User: The target is a DUF192 domain-containing protein from Actinomycetota: MSWLVSEARVLASAESATTRTERRRGLLGRTGIEGAYVIDPCRWVHTVGMKFPIDVAFLDGDGVVVRTAQMPRHRVGLPMLRARSVIEAEAGAFARWGLCVGDTIEVRCDSTATTADQA
The starting design is a 71-residue minibinder: MRFNSFSKEELEFLKELIEEAKEEYEKGPSEDLKRVLRGAIRALEFLEKNGFVGEEFEDIIEDTKRVLEEN

A model of the two together, with the target as the first chain:
Amino acid sequence: MSWLVSEARVLASAESATTRTERRRGLLGRTGIEGAYVIDPCRWVHTVGMKFPIDVAFLDGDGVVVRTAQMPRHRVGLPMLRARSVIEAEAGAFARWGLCVGDTIEVRCDSTATTADQA
Amino acid sequence: MRFNSFSKEELEFLKELIEEAKEEYEKGPSEDLKRVLRGAIRALEFLEKNGFVGEEFEDIIEDTKRVLEEN
Repeated sequence: MSWLVSEARVLASAESATTRTERRRGLLGRTGIEGAYVIDPCRWVHTVGMKFPIDVAFLDGDGVVVRTAQMPRHRVGLPMLRARSVIEAEAGAFARWGLCVGDTIEVRCDSTATTADQA
Repeated sequence: MRFNSFSKEELEFLKELIEEAKEEYEKGPSEDLKRVLRGAIRALEFLEKNGFVGEEFEDIIEDTKRVLEEN
């Protein structure tokens, strides 16, 4: 289980695209998502064929949110030249989590899901 | 360096999306298809303006604009 974390605050659960196919597909085919979907690398998003609107955050190479947008279904967005990665969520989720432009976001794995040292 | 060029795959996807959406739009115009086409054109023009693609996309842009204006 992975989590979006900003300044030691947990914002949401997270899934990550782990293959090229998953990165290209994004949330296509799903009817929703409870947490965040992380796509790295990614600088460009579309919602053609999606079943629900999404919130999109573009992160630079330091994990800083440089832009957010809410995208209806069936749209092609503009590329974000400064972005390294993208976080997608159901529309409205970023407001609920308090995710804002300027935040530094990390993806952290659950310590029980790794062989992490004892605390 | 790492992020000043767009991948061939992304540009081919965009081209294919435009061609498919244009064909469907000509068969039956809809607001969703119109928005997809306009968004794709804006993305291509943005990339051309910023030097990421050359003139090879100008024909598809102009043809798509013509289709949108005629329907």
What is the site like?

Expert: The target offers helical R20 and R24, plus loops carrying R43, W44, H46, V48, H74 through P79, and L81, so arginines mingle with hydrophobic side chains. No binder here has been made or assayed; all structures and outcomes are computed.

User: I'll give changes in the binder and their partners on the target. First come F6->D, S7->E and E10->W. F6 rests against R43, P79 and L81, S7 has no stable partner, and E10 touches W44.

Expert: This is predicted to bind better and becomes the parent, the best design so far, on which rounds build until it is beaten. The pose shifts: D6 and E7 form salt bridges with target R20 and R43 respectively, and W10 covers target C42, R43 and W44. Complementary charge and a broad ring probably help.

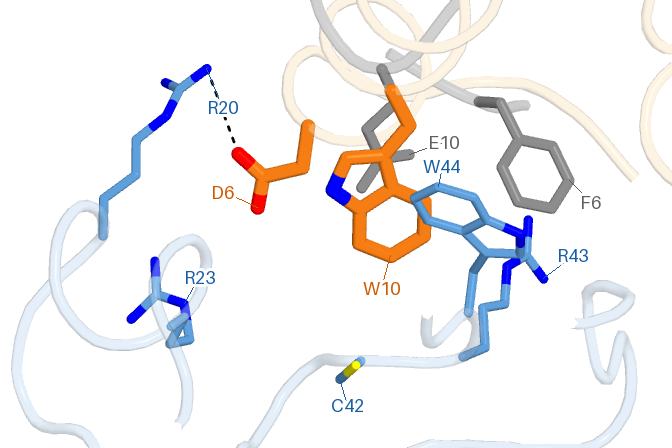
F6->D and E10->W near target R20, R43 and W44, with old side chains gray, new ones orange and target residues blue. The close-ups each come from a single predicted structure, whose polar contacts are dashed; some don't hold up in repeat predictions, and the text doesn't count them.

User: What about S5->D, G39->D and A43->N? S5 is free, G39 grazes V76, and A43 grazes W44, G77 and L78.

Expert: The set is predicted to be advantageous and is carried forward. In a shifted pose, D39 pairs with target R75 and hydrogen-bonds to the V76 backbone, while N43 bonds to target W44 and the G77 backbone. D5 only brushes target R20. Short polar side chains seem to suit this loop's available backbone.

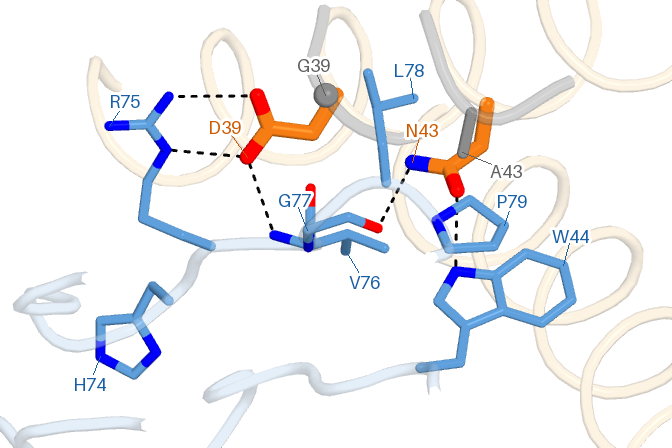
A43->N and G39->D beside target W44, R75, V76 and G77.

User: Next are E9->R, D32->N, F46->R and F52->K. E9 pairs with R20 and R24, D32 touches H74, F46 covers L78, P79 and L81, and F52 meets L81.

Expert: This is predicted to bind far worse. No reliable pose emerges, perhaps because the target's arginines repel the added positive charge.

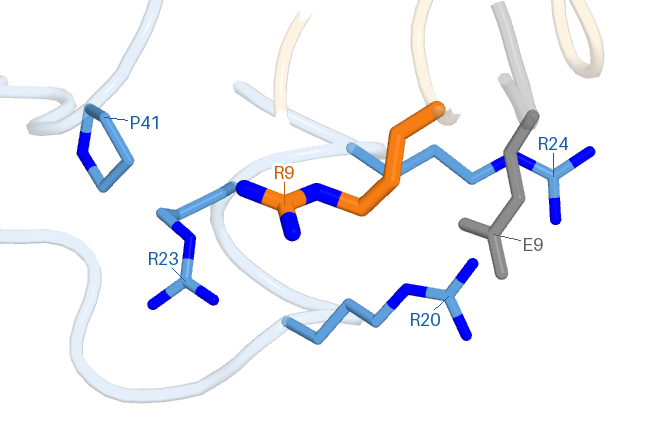
E9->R near target R20, R23 and R24.

User: And D5->N, W10->Y, D32->K and D39->I? D5 brushes R20, W10 now covers W44, V45 and H46, D32 touches H74, and D39 holds R75 and V76.

Expert: These are predicted to be very damaging, leaving the binder's placement uncertain. Removing three acids, especially D39, plausibly spoils the charge match.

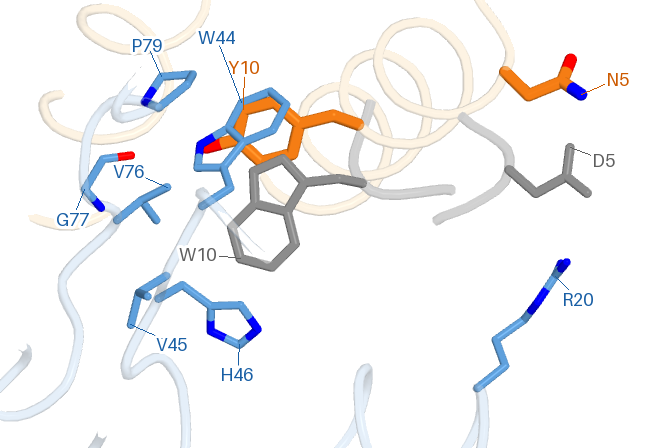
W10->Y and D5->N, overlaid on the parent's pose, near target R20, W44 and H46.

User: How about M1->N, N4->S and V36->I? M1 grazes R43, N4 is free, and V36 touches V48 and H74.

Expert: They are predicted to be tolerated, with binding about level, so the parent stays. I36 keeps both partners, suggesting room for another methyl group, although binder D6 loses its bridge to target R20.

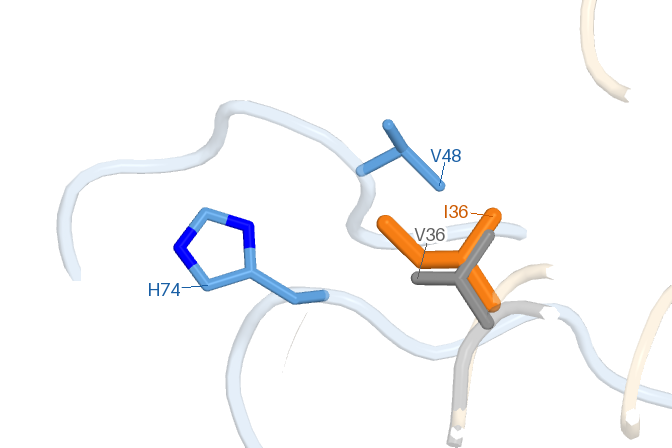
V36->I beside target V48 and H74.

User: Consider D6->F, W10->K and N43->Q. D6 pairs with R20 and R23, W10 covers W44 through H46, and N43 bonds to W44 and G77.

Expert: The variant is predicted to bind much worse. It docks differently, with F6 on target W44 and L81, K10 on W44, and Q43 unengaged. Glutamine may be too long for asparagine's hydrogen bonds.

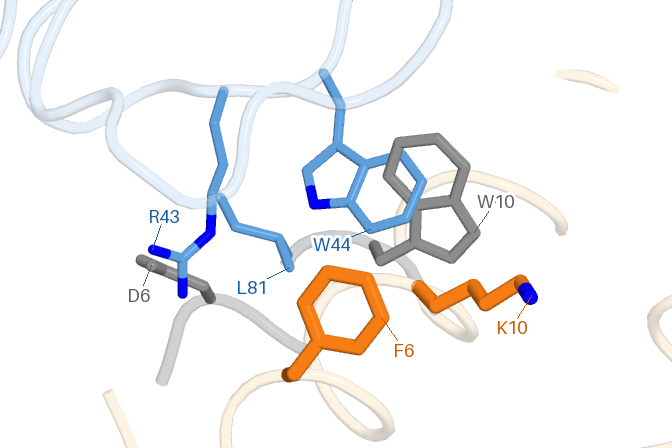
D6->F and W10->K near target R43, W44 and L81.

User: What of D6->Y, D39->Y and R42->M? D6 pairs with R20 and R23, D39 with R75, and R42 touches L78 and bonds to the V76 backbone.

Expert: Far worse binding is predicted. In a different pose, Y6 meets target W44 and L81, Y39 leans on V76, and M42 loses contact. The new packing apparently cannot replace the salt bridges.

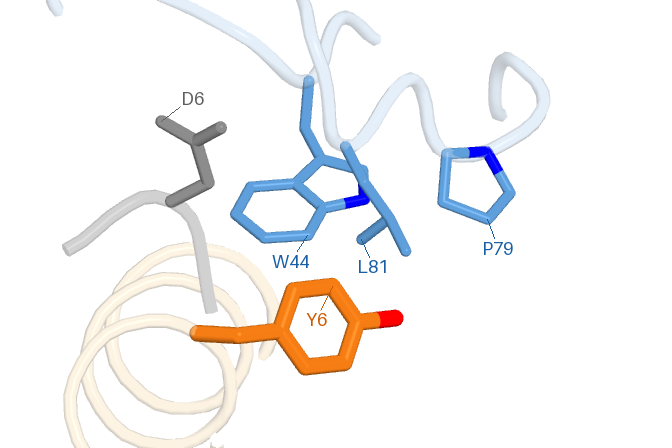
D6->Y near target W44, P79 and L81.

User: Take F3->W, E7->D, R42->A and N43->S. F3 is free, E7 pairs with R43, R42 meets V76 and L78, and N43 bonds to W44 and G77.

Expert: Together they are predicted to be highly damaging. D7 keeps its bridge, but S43 holds only target G77, A42 just grazes L78, and bridges to target R20, R23 and R24 are lost elsewhere. The shorter side chains probably leave the loop undersupported.

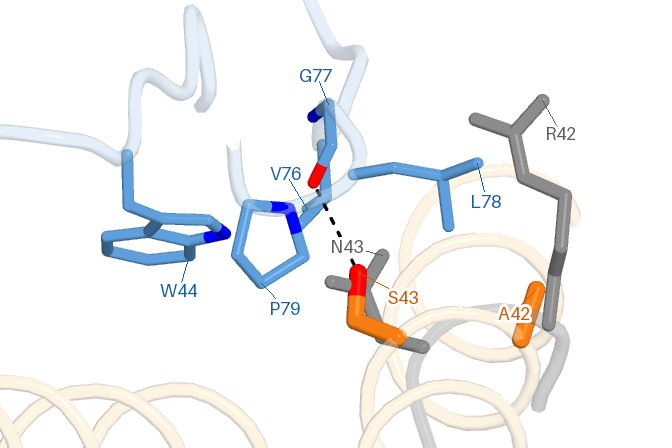
N43->S and R42->A beside target W44, G77 and L78.

User: And L17->V, D39->M and N43->M? L17 touches V48, D39 holds R75 and V76, and N43 holds W44 and G77.

Expert: This round is predicted to bind far worse. The binder shifts, V17 meets target H46 and V76, and binder D6 and E7 lose their bridges. Neither methionine finds a partner, presumably because neither can reproduce the polar bonds.

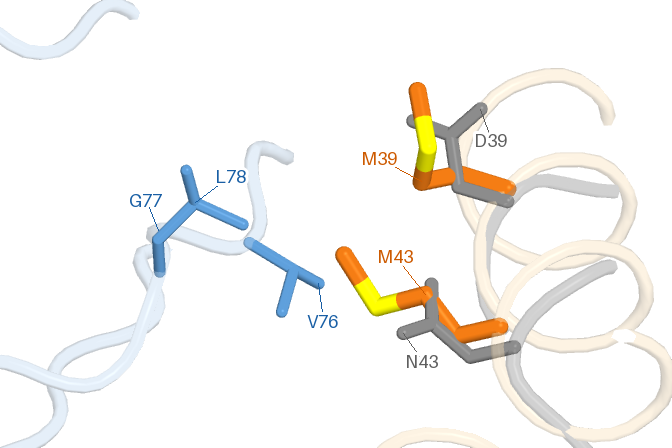
N43->M and D39->M near target V76, G77 and L78.

User: What about E7->D, F13->G, L17->Q and L47->H? The old residues contact R43, H46, V48 and W44, respectively.

Expert: They are predicted to be severely damaging, with no dependable pose. Hydrophobic packing is likely lost, and glycine may loosen the binder's first helix.

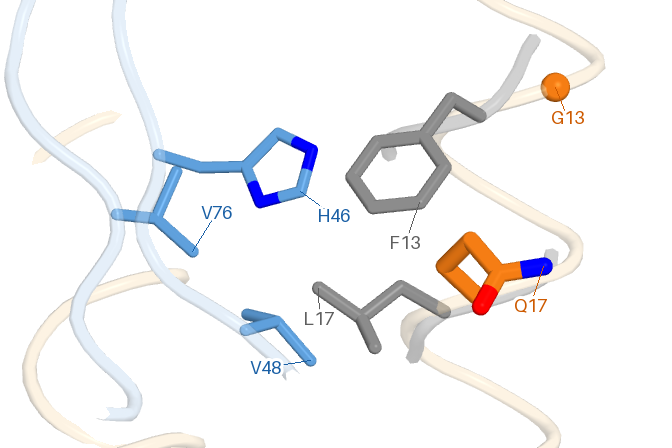
L17->Q and F13->G, overlaid on the parent's pose, near target H46 and V48.

User: Next are F3->G, N4->S, R35->N and A40->S. Only R35 has a steady partner, R75.

Expert: This is predicted to bind better and becomes the parent. N35 still touches target R75, S4 brushes R43, and S40 brushes V76. As the pose shifts, binder W10 gains target R43 and P79, while binder D6 loses target R23. Removing a positive charge beside R75 may help, though no change is isolated.

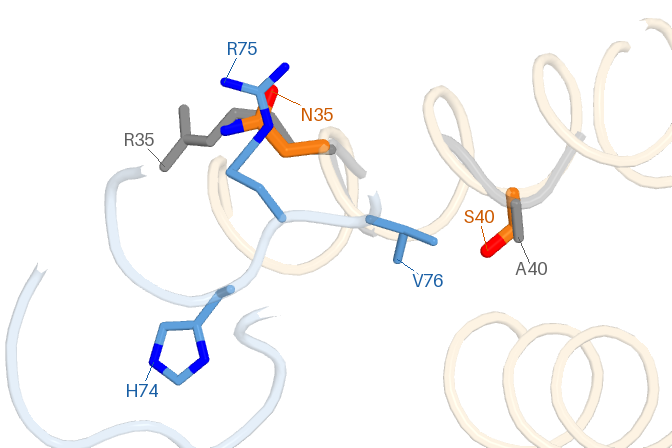
R35->N and A40->S beside target H74, R75 and V76.

User: How about S4->L, F13->I, S40->V and F46->L? The serines brush R43 and V76, F13 touches W44 and H46, and F46 covers L78, P79 and L81.

Expert: Much worse binding is predicted. I13 trades target H46 for R24, and L46 keeps only P79. The aromatic rings probably span surfaces that these smaller side chains cannot.

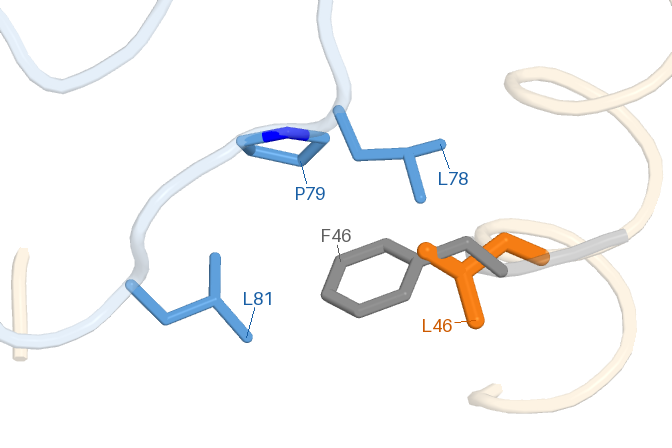
F46->L beside target L78, P79 and L81.

User: Consider L17->I, S40->W and R42->M. L17 touches V48, S40 grazes V76, and R42 lies on L78 near R75.

Expert: The trio is predicted to be very damaging. Without a trustworthy pose the cause is unclear, but tryptophan may crowd the target loop.

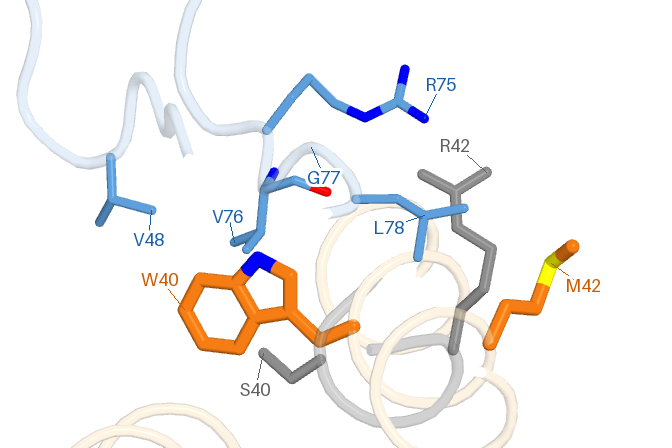
S40->W and R42->M, overlaid on the parent's pose, near target R75, V76 and L78.

User: And E9->N, N35->F and D39->Y? E9 pairs with R20, N35 touches R75, and D39 holds R75 and V76.

Expert: This is predicted to bind far worse and has no convincing pose. Losing two acids that pair with separate arginines is a likely cause.

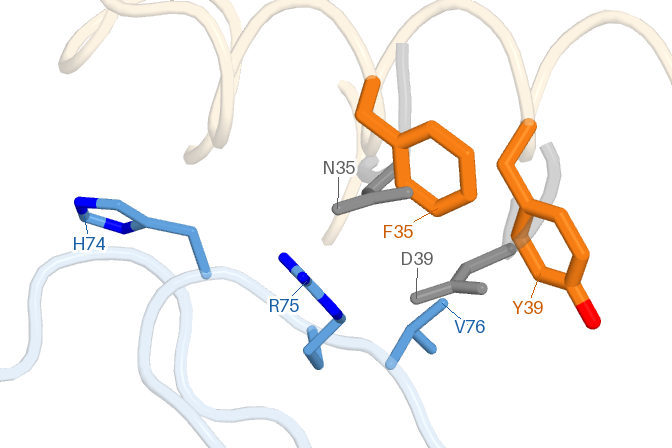
D39->Y and N35->F near target H74, R75 and V76.

User: What of D5->Y, E7->D and D32->F? D5 is now free, E7 pairs with R43, and D32 touches H74.

Expert: These are predicted to be strongly damaging. D7 and F32 keep their partners, while binder W10 loses target R43. The contacts hardly explain so large a drop; reduced negative charge might contribute.

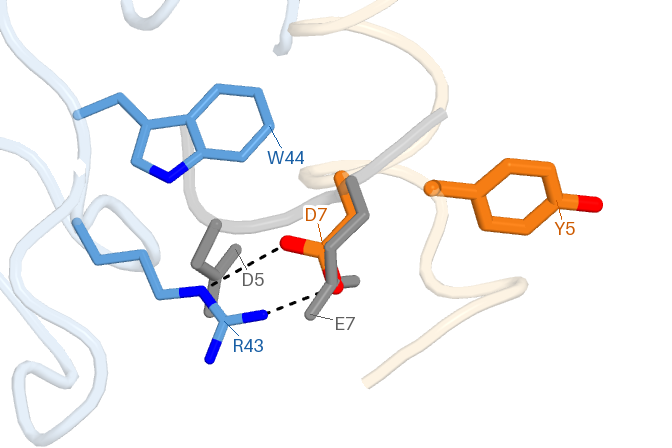
D5->Y and E7->D near target R43 and W44.

User: Take D5->T, E7->L, E9->R and F46->I. D5 is free, E7 and E9 pair with R43 and R20, and F46 covers L78, P79 and L81.

Expert: The variant is predicted to bind much worse. The pose shifts, both bridges vanish, R9 faces target R20 and R24, and I46 merely skims L78. Binder N43 also loses its bond to target W44. Repulsion probably compounds the poorer packing.

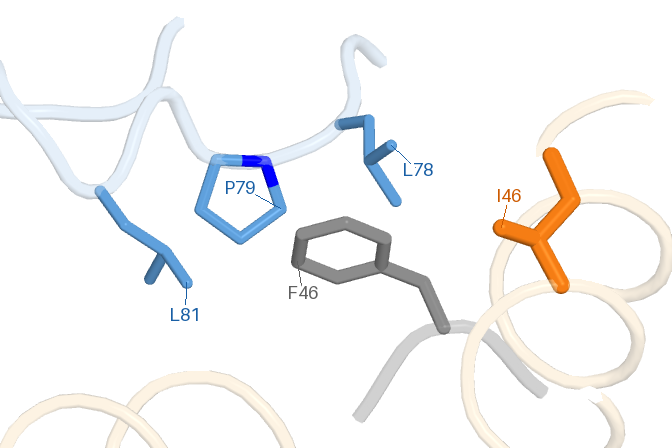
F46->I beside target L78, P79 and L81.

User: How about S4->M, N43->Y and F52->W? S4 brushes R43, N43 bonds to W44 and G77, and F52 touches L81.

Expert: They are predicted to be very damaging. W52 keeps target L81, while Y43 lies against W44, L78 and P79 without either hydrogen bond, and binder W10 loses target P79. Bulk seems a poor substitute for those bonds.

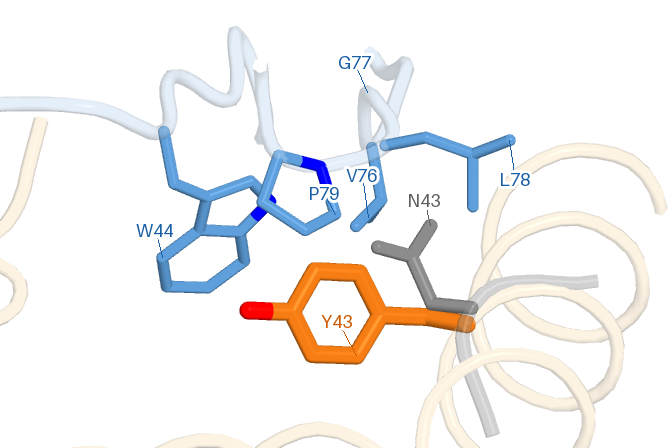
N43->Y beside target W44, G77, L78 and P79.

User: Which design is best overall?

Expert: The one combining F3->G, N4->S, S5->D, F6->D, S7->E, E10->W, R35->N, G39->D, A40->S and A43->N. It is predicted to bind far better than the start, with a confidently modelled interface: MRGSDDEKEWLEFLKELIEEAKEEYEKGPSEDLKNVLRDSIRNLEFLEKNGFVGEEFEDIIEDTKRVLEEN

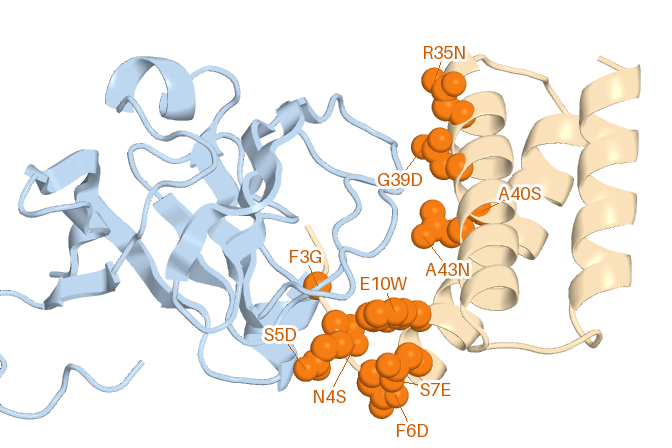
The final complex, with the target pale blue, the binder pale orange and changed side chains as orange spheres.

User: What does this target want from a binder?

Expert: The changes come in groups, so individual roles are inferred. The predictions favor acids at binder positions 7, 9 and 39, facing target R43, R20 and R75. They favor short polar side chains along the target loop, with D39 bonding to the V76 backbone and N43 to the G77 backbone and W44.

Around these, they favor hydrophobic cover: binder W10 and F13 on target W44, L17 on target V48, and F46 across target L78, P79 and L81. A neutral residue at binder position 35 and a small one at 40 also appear suitable. They disfavor adding positive charge near the target's arginines, shortening E7, replacing the rings at 13 and 46 with smaller groups, and trading the polar bonds at 39 and 43 for bulk.